# Mutating a minibinder against a helix-turn-helix domain

The target is a helix-turn-helix domain from Eubacteriales, possibly one part of a larger protein.

Target sequence: MVANRAYKFRIYPNDEQKILFAKTFGCVRMVYNHWLDRKIRQYEENKTNVTYTICAKEMAAMKKTEEYGFLKEIDSIALQQSLRHLDTAFQNFFKQPKTGFPRFKSKKRNKNSYSTLCINENITLSNGYLRLPKIGQIRLKQHRSVPDEYRLKSVTVSQTPSGKYYASILFEYEDQV

The starting design is a 74-residue minibinder with three helices.

Starting sequence: DEEEDNEKFNRLVKELLKNYGNVKKYKKTLKELTRFVESLPPERREEFKEDLKYWERRYKRLKKKEEEEEEEEQ

Structure prediction before any mutation:
Amino acid sequence: MVANRAYKFRIYPNDEQKILFAKTFGCVRMVYNHWLDRKIRQYEENKTNVTYTICAKEMAAMKKTEEYGFLKEIDSIALQQSLRHLDTAFQNFFKQPKTGFPRFKSKKRNKNSYSTLCINENITLSNGYLRLPKIGQIRLKQHRSVPDEYRLKSVTVSQTPSGKYYASILFEYEDQV
Amino acid sequence: DEEEDNEKFNRLVKELLKNYGNVKKYKKTLKELTRFVESLPPERREEFKEDLKYWERRYKRLKKKEEEEEEEEQ
């Protein structure tokens, strides 16, 4: 049986990495909000959803423009995950009577955070360092060991109001019933 | 509590979405949403402020579109 476990570690980015984290937090928030508005406009006019695939295609086109070319600096999987989270929230709202409507994100109301996926070993945890796409190697305080057989699946990076950075790392492993 | 406030906000947003194309009903629901947000403690009000601004802009756009359609029909 396959099981999941998350470990939360404090990370210590350098100044250049902090700048890129700030850009990433802002970009995933902007992407979420941009396509939430797009989905609302589509639903109001046509009573249909704009699918994840269409949103991702529109985002790829947006990255090619001069105005939004800065999105190419950002972990593309993180931007895609923002669209995935939005698509799930939007579908759940219409499918499940008690599910709330997705809300627009703001820096004041929402924690600085983003999620990304380990695909083709693009994320590694080794020797007290976490390697993330675009960010690079980040020193991390590992207060707990992670068994070698655990496979890294995803990382959620967050920043506290006090300015501390954390990585919540999701692992997959074989669980004996 | 926060969960009850979120549920009421969401119900009113559902009503706004349902009333698209009926500017009069949309306006009525938006007034109800505004009154709800204004009834909250100040810190809670700030949490909904940007959401409320968004739906106000949607109303203005719907109202303008209806006025333009009426002018074209003349």

The site on the target has two parts. One is a helical face carrying D37, I40, R41, Y43 and E44, with K47 just beyond it. The other runs from the helical F93 and F94 into a long loop that includes G100, F101, R103 and F104. Together they offer a mixture of aromatic surface, charged side chains and loop backbone.

Every structure and binding outcome here comes from computation, and none has been measured. Each design is made from the current lead, the best one so far, and compared with it.

## N10M

Replacing N10 in the binder's first helix with methionine leaves the ranking about the same. The asparagine rests against target G100, and the longer methionine reaches F101 and R103 as well. Meanwhile, binder L17 loses touch with target F93, and binder E47 with target R109. The gains and losses may cancel, and the starting design remains the lead.

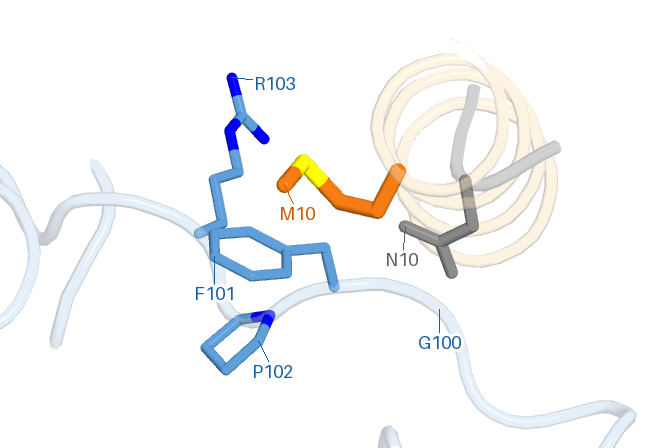
N10M beside target G100, F101, P102 and R103, with the old side chain in gray, the new one in orange and target residues in blue. These views use one predicted model apiece and draw its polar contacts as dashes; the discussion ignores those that don't recur across predictions.

## R61E

With R61E, in the third helix, the design ranks better. The arginine has no lasting contact with the target, whereas the glutamate forms a salt bridge with target R41. Putting a negative charge in place of a positive one beside an arginine is a plausible source of the gain.

Binder Y26 also picks up a hydrogen bond to target E44, although binder L17 slips away from target F93 and F101. This design becomes the current lead.

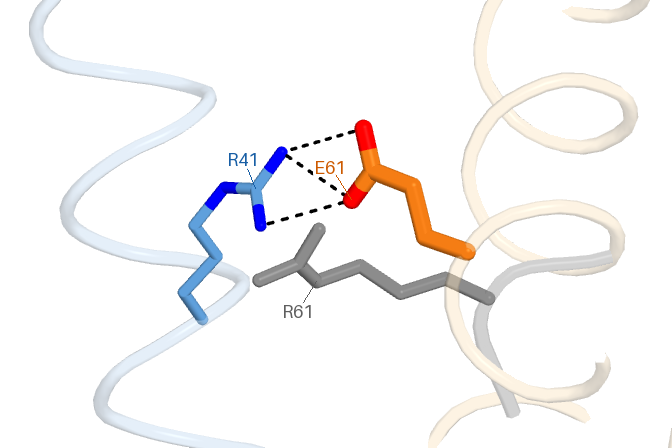
R61E and target R41.

## K49A

K49A, also in the third helix, is expected to give a stronger binder. Neither the lysine nor the alanine makes steady contact with the target, so the interface offers no explanation. Alanine favors helices and might help the binder hold its shape, but that is a guess. The mutation is carried forward.

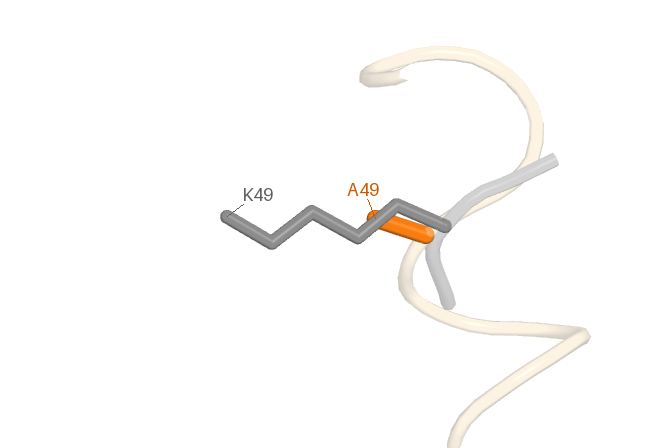
K49A, with no target residue near enough to be shown.

## K14R

Exchanging lysine for arginine at position 14 of the first helix improves the ranking. The lysine lies against target F93. The arginine keeps that contact and adds a hydrogen bond to the backbone of the same residue.

The charge is unchanged, but arginine's broad guanidinium group offers more ways to donate a hydrogen bond to a carbonyl, which probably explains the benefit. K14R joins R61E and K49A in the lead.

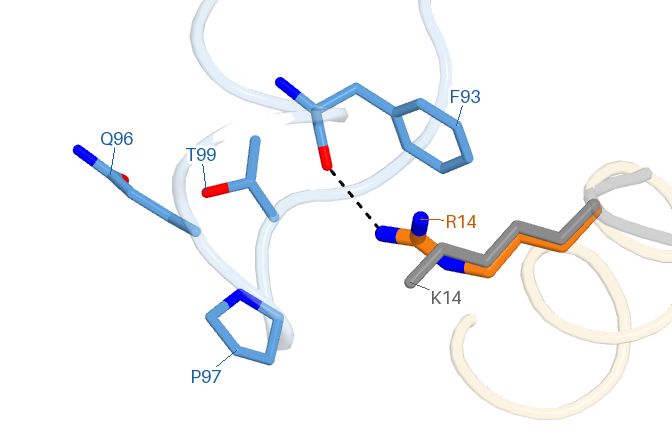
K14R with target F93, Q96, P97 and T99.

## D51S

The D51S design ranks worse. From the third helix, the aspartate sits against target R103 and F104, forms a salt bridge with R103 and hydrogen-bonds to the backbone of F104. Serine retains only the backbone bond.

Binder F9 also loses contact with target R103, and binder E47 loses its backbone hydrogen bonds with target R103 and R109. New links from binder E3 to target K98 and from binder N6 to target R103 apparently do not compensate. Serine may be too short to support this stretch of loop, and it leaves R103 without its acidic partner. The lead keeps D51.

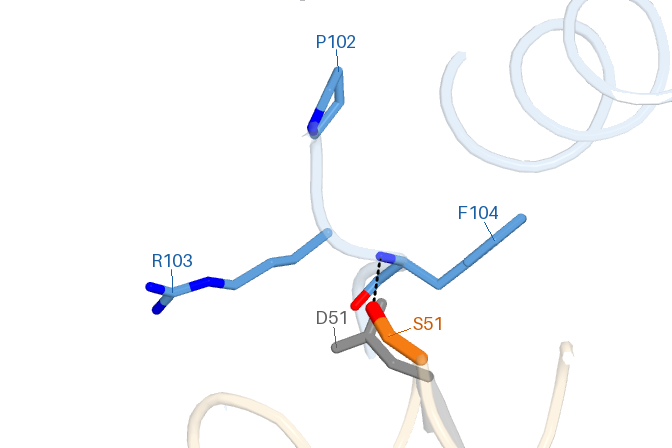
D51S next to target P102, R103 and F104.

## T29I

T29I, in the second helix, makes no real difference to the ranking. Neither side chain engages the target consistently, so the extra hydrophobic surface has no evident partner there. Binder R14 gains a hydrogen bond to the backbone of target T99, but this brings no predicted advantage, and the mutation is not kept.

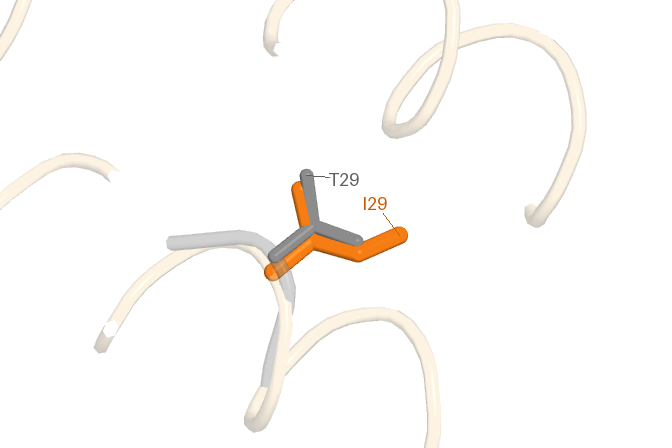
T29I, where no target residue is close enough to draw.

## G21K

A lysine in place of G21, in the loop after the first helix, ranks about level with the current lead. The position has no stable target contact before or after the mutation. The hydrogen bond between binder Y26 and target E44 disappears, which suggests that this bond alone is not decisive. The lead is unchanged.

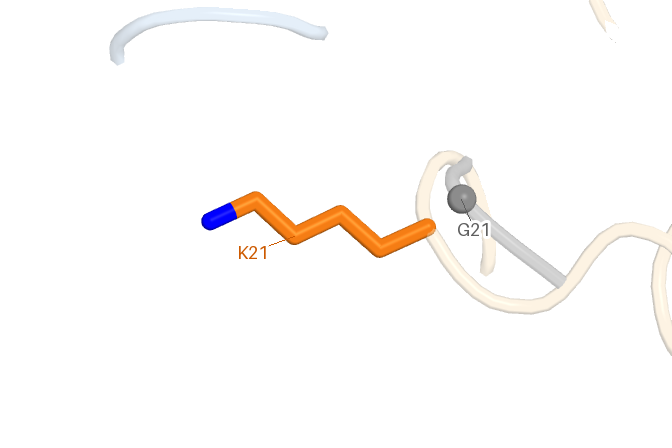
G21K, with no target residues within drawing range.

## V13A

Trimming V13 in the first helix to alanine is expected to make a far weaker binder. Both side chains touch target F101, and binder W55 even gains a contact with that ring, so the pattern of contacts alone does not account for the drop.

One likely reason is how well the space is filled. Valine's branched side chain presents more nonpolar surface than alanine's methyl group, and removing it could loosen the fit around F101 or within the binder itself. V13 stays.

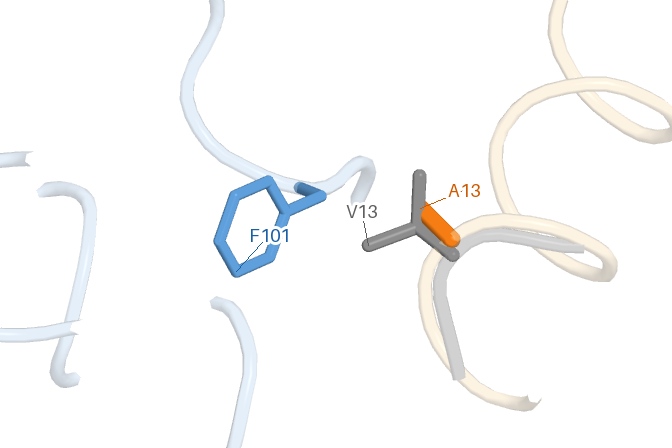
V13A against target F101.

## E50L

Predicted binding is essentially unchanged by E50L in the third helix. The glutamate lies along target F104 and S106. Leucine touches both and adds K105, while the neighboring binder D51 stops packing against F104. This edge of the interface seems to accept either a charged or a hydrophobic side chain, and the lead retains the glutamate.

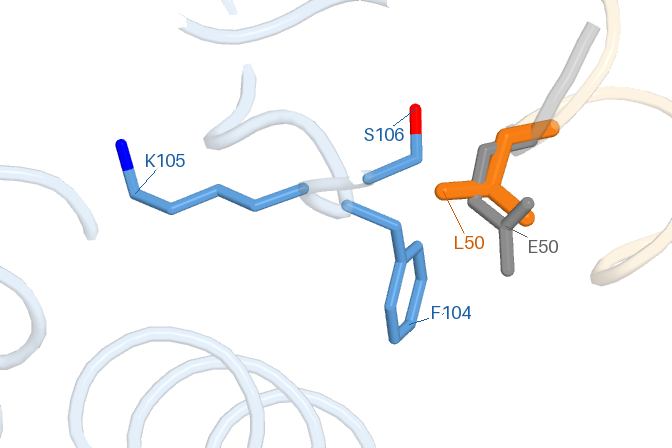
E50L alongside target F104, K105 and S106.

## Y54D

Y54D ranks far worse than the current lead. This third-helix tyrosine spans both parts of the site, hydrogen-bonding to target D37 and nestling against D37, I40 and F104. Aspartate keeps only the contact with F104.

The binder also shifts on the target. Its F9 loses target R103 and its N10 loses G100 and the F101 backbone, while binder E3 and E7 pick up target K98. Aspartate cannot cover the nonpolar surface that the ring did, and it places a negative charge near D37. Either could unsettle the pose, and Y54 is retained.

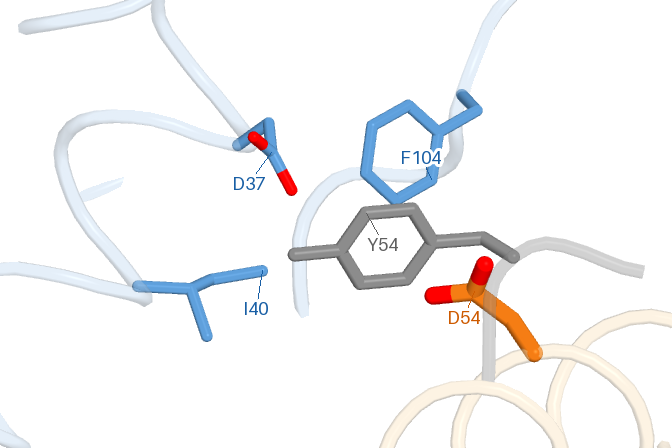
Y54D with target D37, I40 and F104.

## N10D/Y20A/D51N

Made together, N10D, Y20A and D51N give a design that ranks better. In the first helix, D10 preserves the asparagine's contact with target G100 and its hydrogen bond to the F101 backbone. It adds packing against F101 and a salt bridge to R103.

In the third helix, N51 gives up the aspartate's salt bridge to target R103 but, unlike serine, still fits against R103 and F104 while bonding to the F104 backbone. In effect, the acidic partner of R103 moves from position 51 to position 10. In the binder's loop, A20 stays against target E44 but loses the tyrosine's contact with E45.

Elsewhere, binder L17 gains target E44 and binder W55 gains target F101. Binder E47 loses its backbone bond with target R103, and binder E50 loses target F104. None of these mutations is tested alone, so the credit cannot be divided. All three enter the lead.

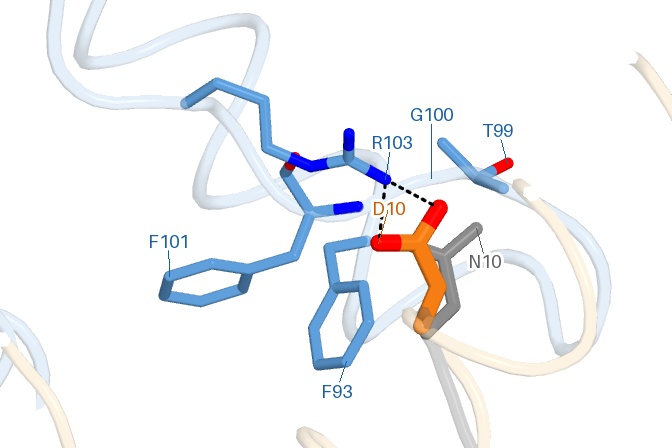
N10D among target F93, T99, G100, F101 and R103.

## Y26K

With Y26K in the second helix, the binder is expected to be weaker. The tyrosine's hydrogen bond to target E44 gives way to a salt bridge, but binder L17 loses contact with target E44 and F94.

Since G21K loses the same hydrogen bond without a penalty, the ring may be what matters, perhaps by supporting the packing around L17. A flexible lysine would be a poor substitute in that role despite its complementary charge. The lead keeps Y26.

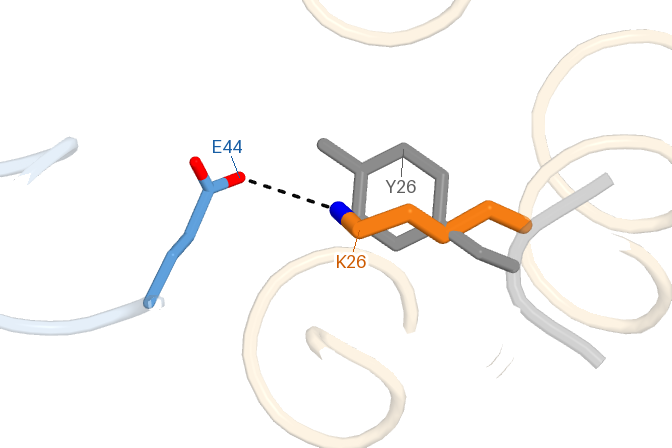
Y26K and target E44.

## L17F

Enlarging L17 in the first helix to phenylalanine lowers the ranking. Leucine fits among target Y43, E44, F93, F94 and F101, and makes a backbone hydrogen bond with target K47. Phenylalanine keeps the aromatic neighbors and reaches I40 and F90, but loses E44 and the bond with K47.

Binder K18 now touches target F93, while binder Y26 lets go of E44. The rigid ring may be too bulky to enter this pocket without disturbing its surroundings. Leucine stays in the lead.

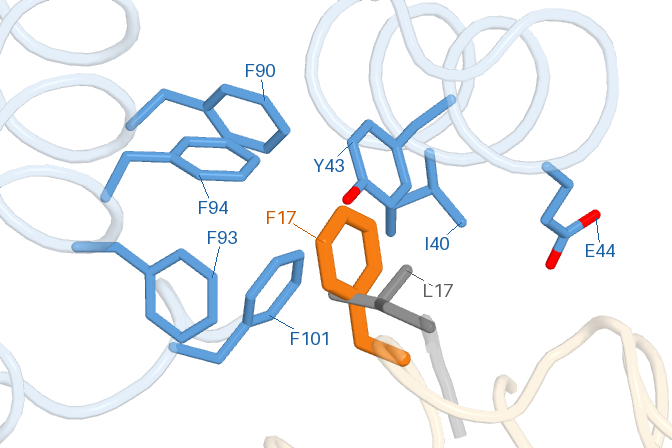
L17F surrounded by target I40, Y43, E44, F90, F93, F94 and F101.

## F9Y

The F9Y design comes out about even with the current lead. In the first helix, phenylalanine only grazes target R103, whereas tyrosine settles against it, and binder N6 adds a hydrogen bond to the same arginine. However, binder D10 loses its salt bridge to R103, and binder L17 loses target E44. R103 appears to trade partners for no net benefit, so F9 remains.

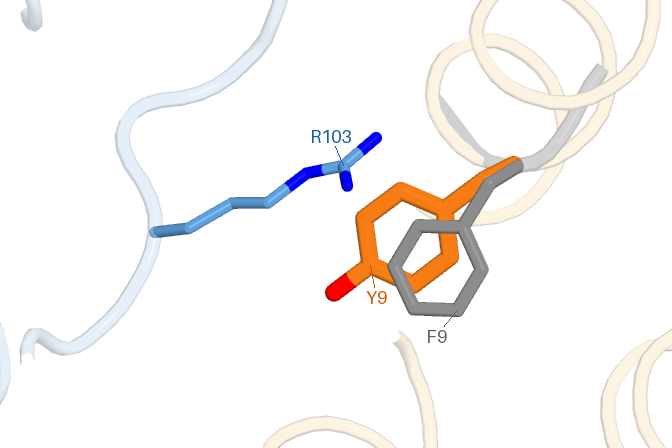
F9Y beside target R103.

## E61D

Shortening E61 in the third helix to aspartate has little effect on the ranking. Both acids form a salt bridge with target R41, whose long, flexible side chain can presumably reach either. Alongside R61E, this suggests that charge matters more than length here. The lead keeps the glutamate.

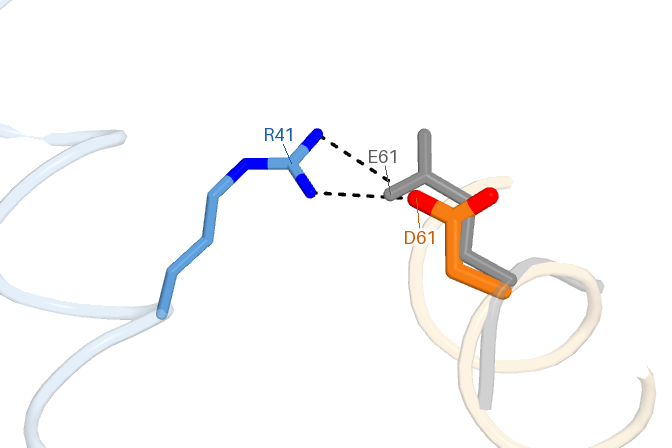
E61D and target R41.

## What the target wants from a binder

The best design carries N10D/K14R/Y20A/K49A/D51N/R61E. It ranks far better than the starting design, and its interface is predicted with confidence.

Final sequence: DEEEDNEKFDRLVRELLKNAGNVKKYKKTLKELTRFVESLPPERREEFAENLKYWERRYKELKKKEEEEEEEEQ

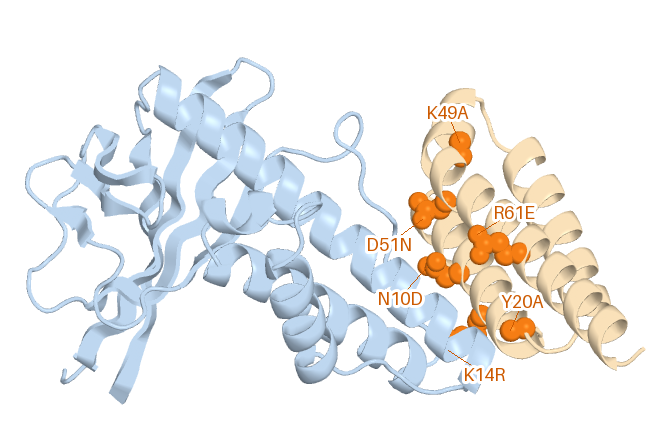
The whole final complex, with the target in pale blue, the binder in pale orange and side chains that differ from the start as orange spheres.

The predictions favor a closely fitted hydrophobic center. On the binder, that means valine at 13 against target F101, leucine at 17 in the aromatic pocket, and tyrosine at 54 linking target D37 and I40 to F104. Binder W55 and R58 also contribute contacts, W55 with target I40 and F101 and R58 with target R41 and E44, although neither is tested by mutation.

Around this center, they favor an acid at binder position 61 for target R41, arginine at 14 for the backbone of target F93 and P97, and tyrosine at 26 beside target E44. Along the target's loop, the preferred arrangement has D10 pairing with R103 and N51 bonding to the F104 backbone, a combination tested only together with A20. Alanine at binder position 49 is also favored, for reasons the contacts do not reveal.

The changes to avoid, according to the predictions, are above all alanine at 13 and aspartate at 54, followed by phenylalanine at 17, lysine at 26 and serine at 51. Extra contacts from methionine at 10, leucine at 50 or tyrosine at 9 bring no expected gain. Each coincides with a contact lost elsewhere, so a mutation is best judged across the whole interface.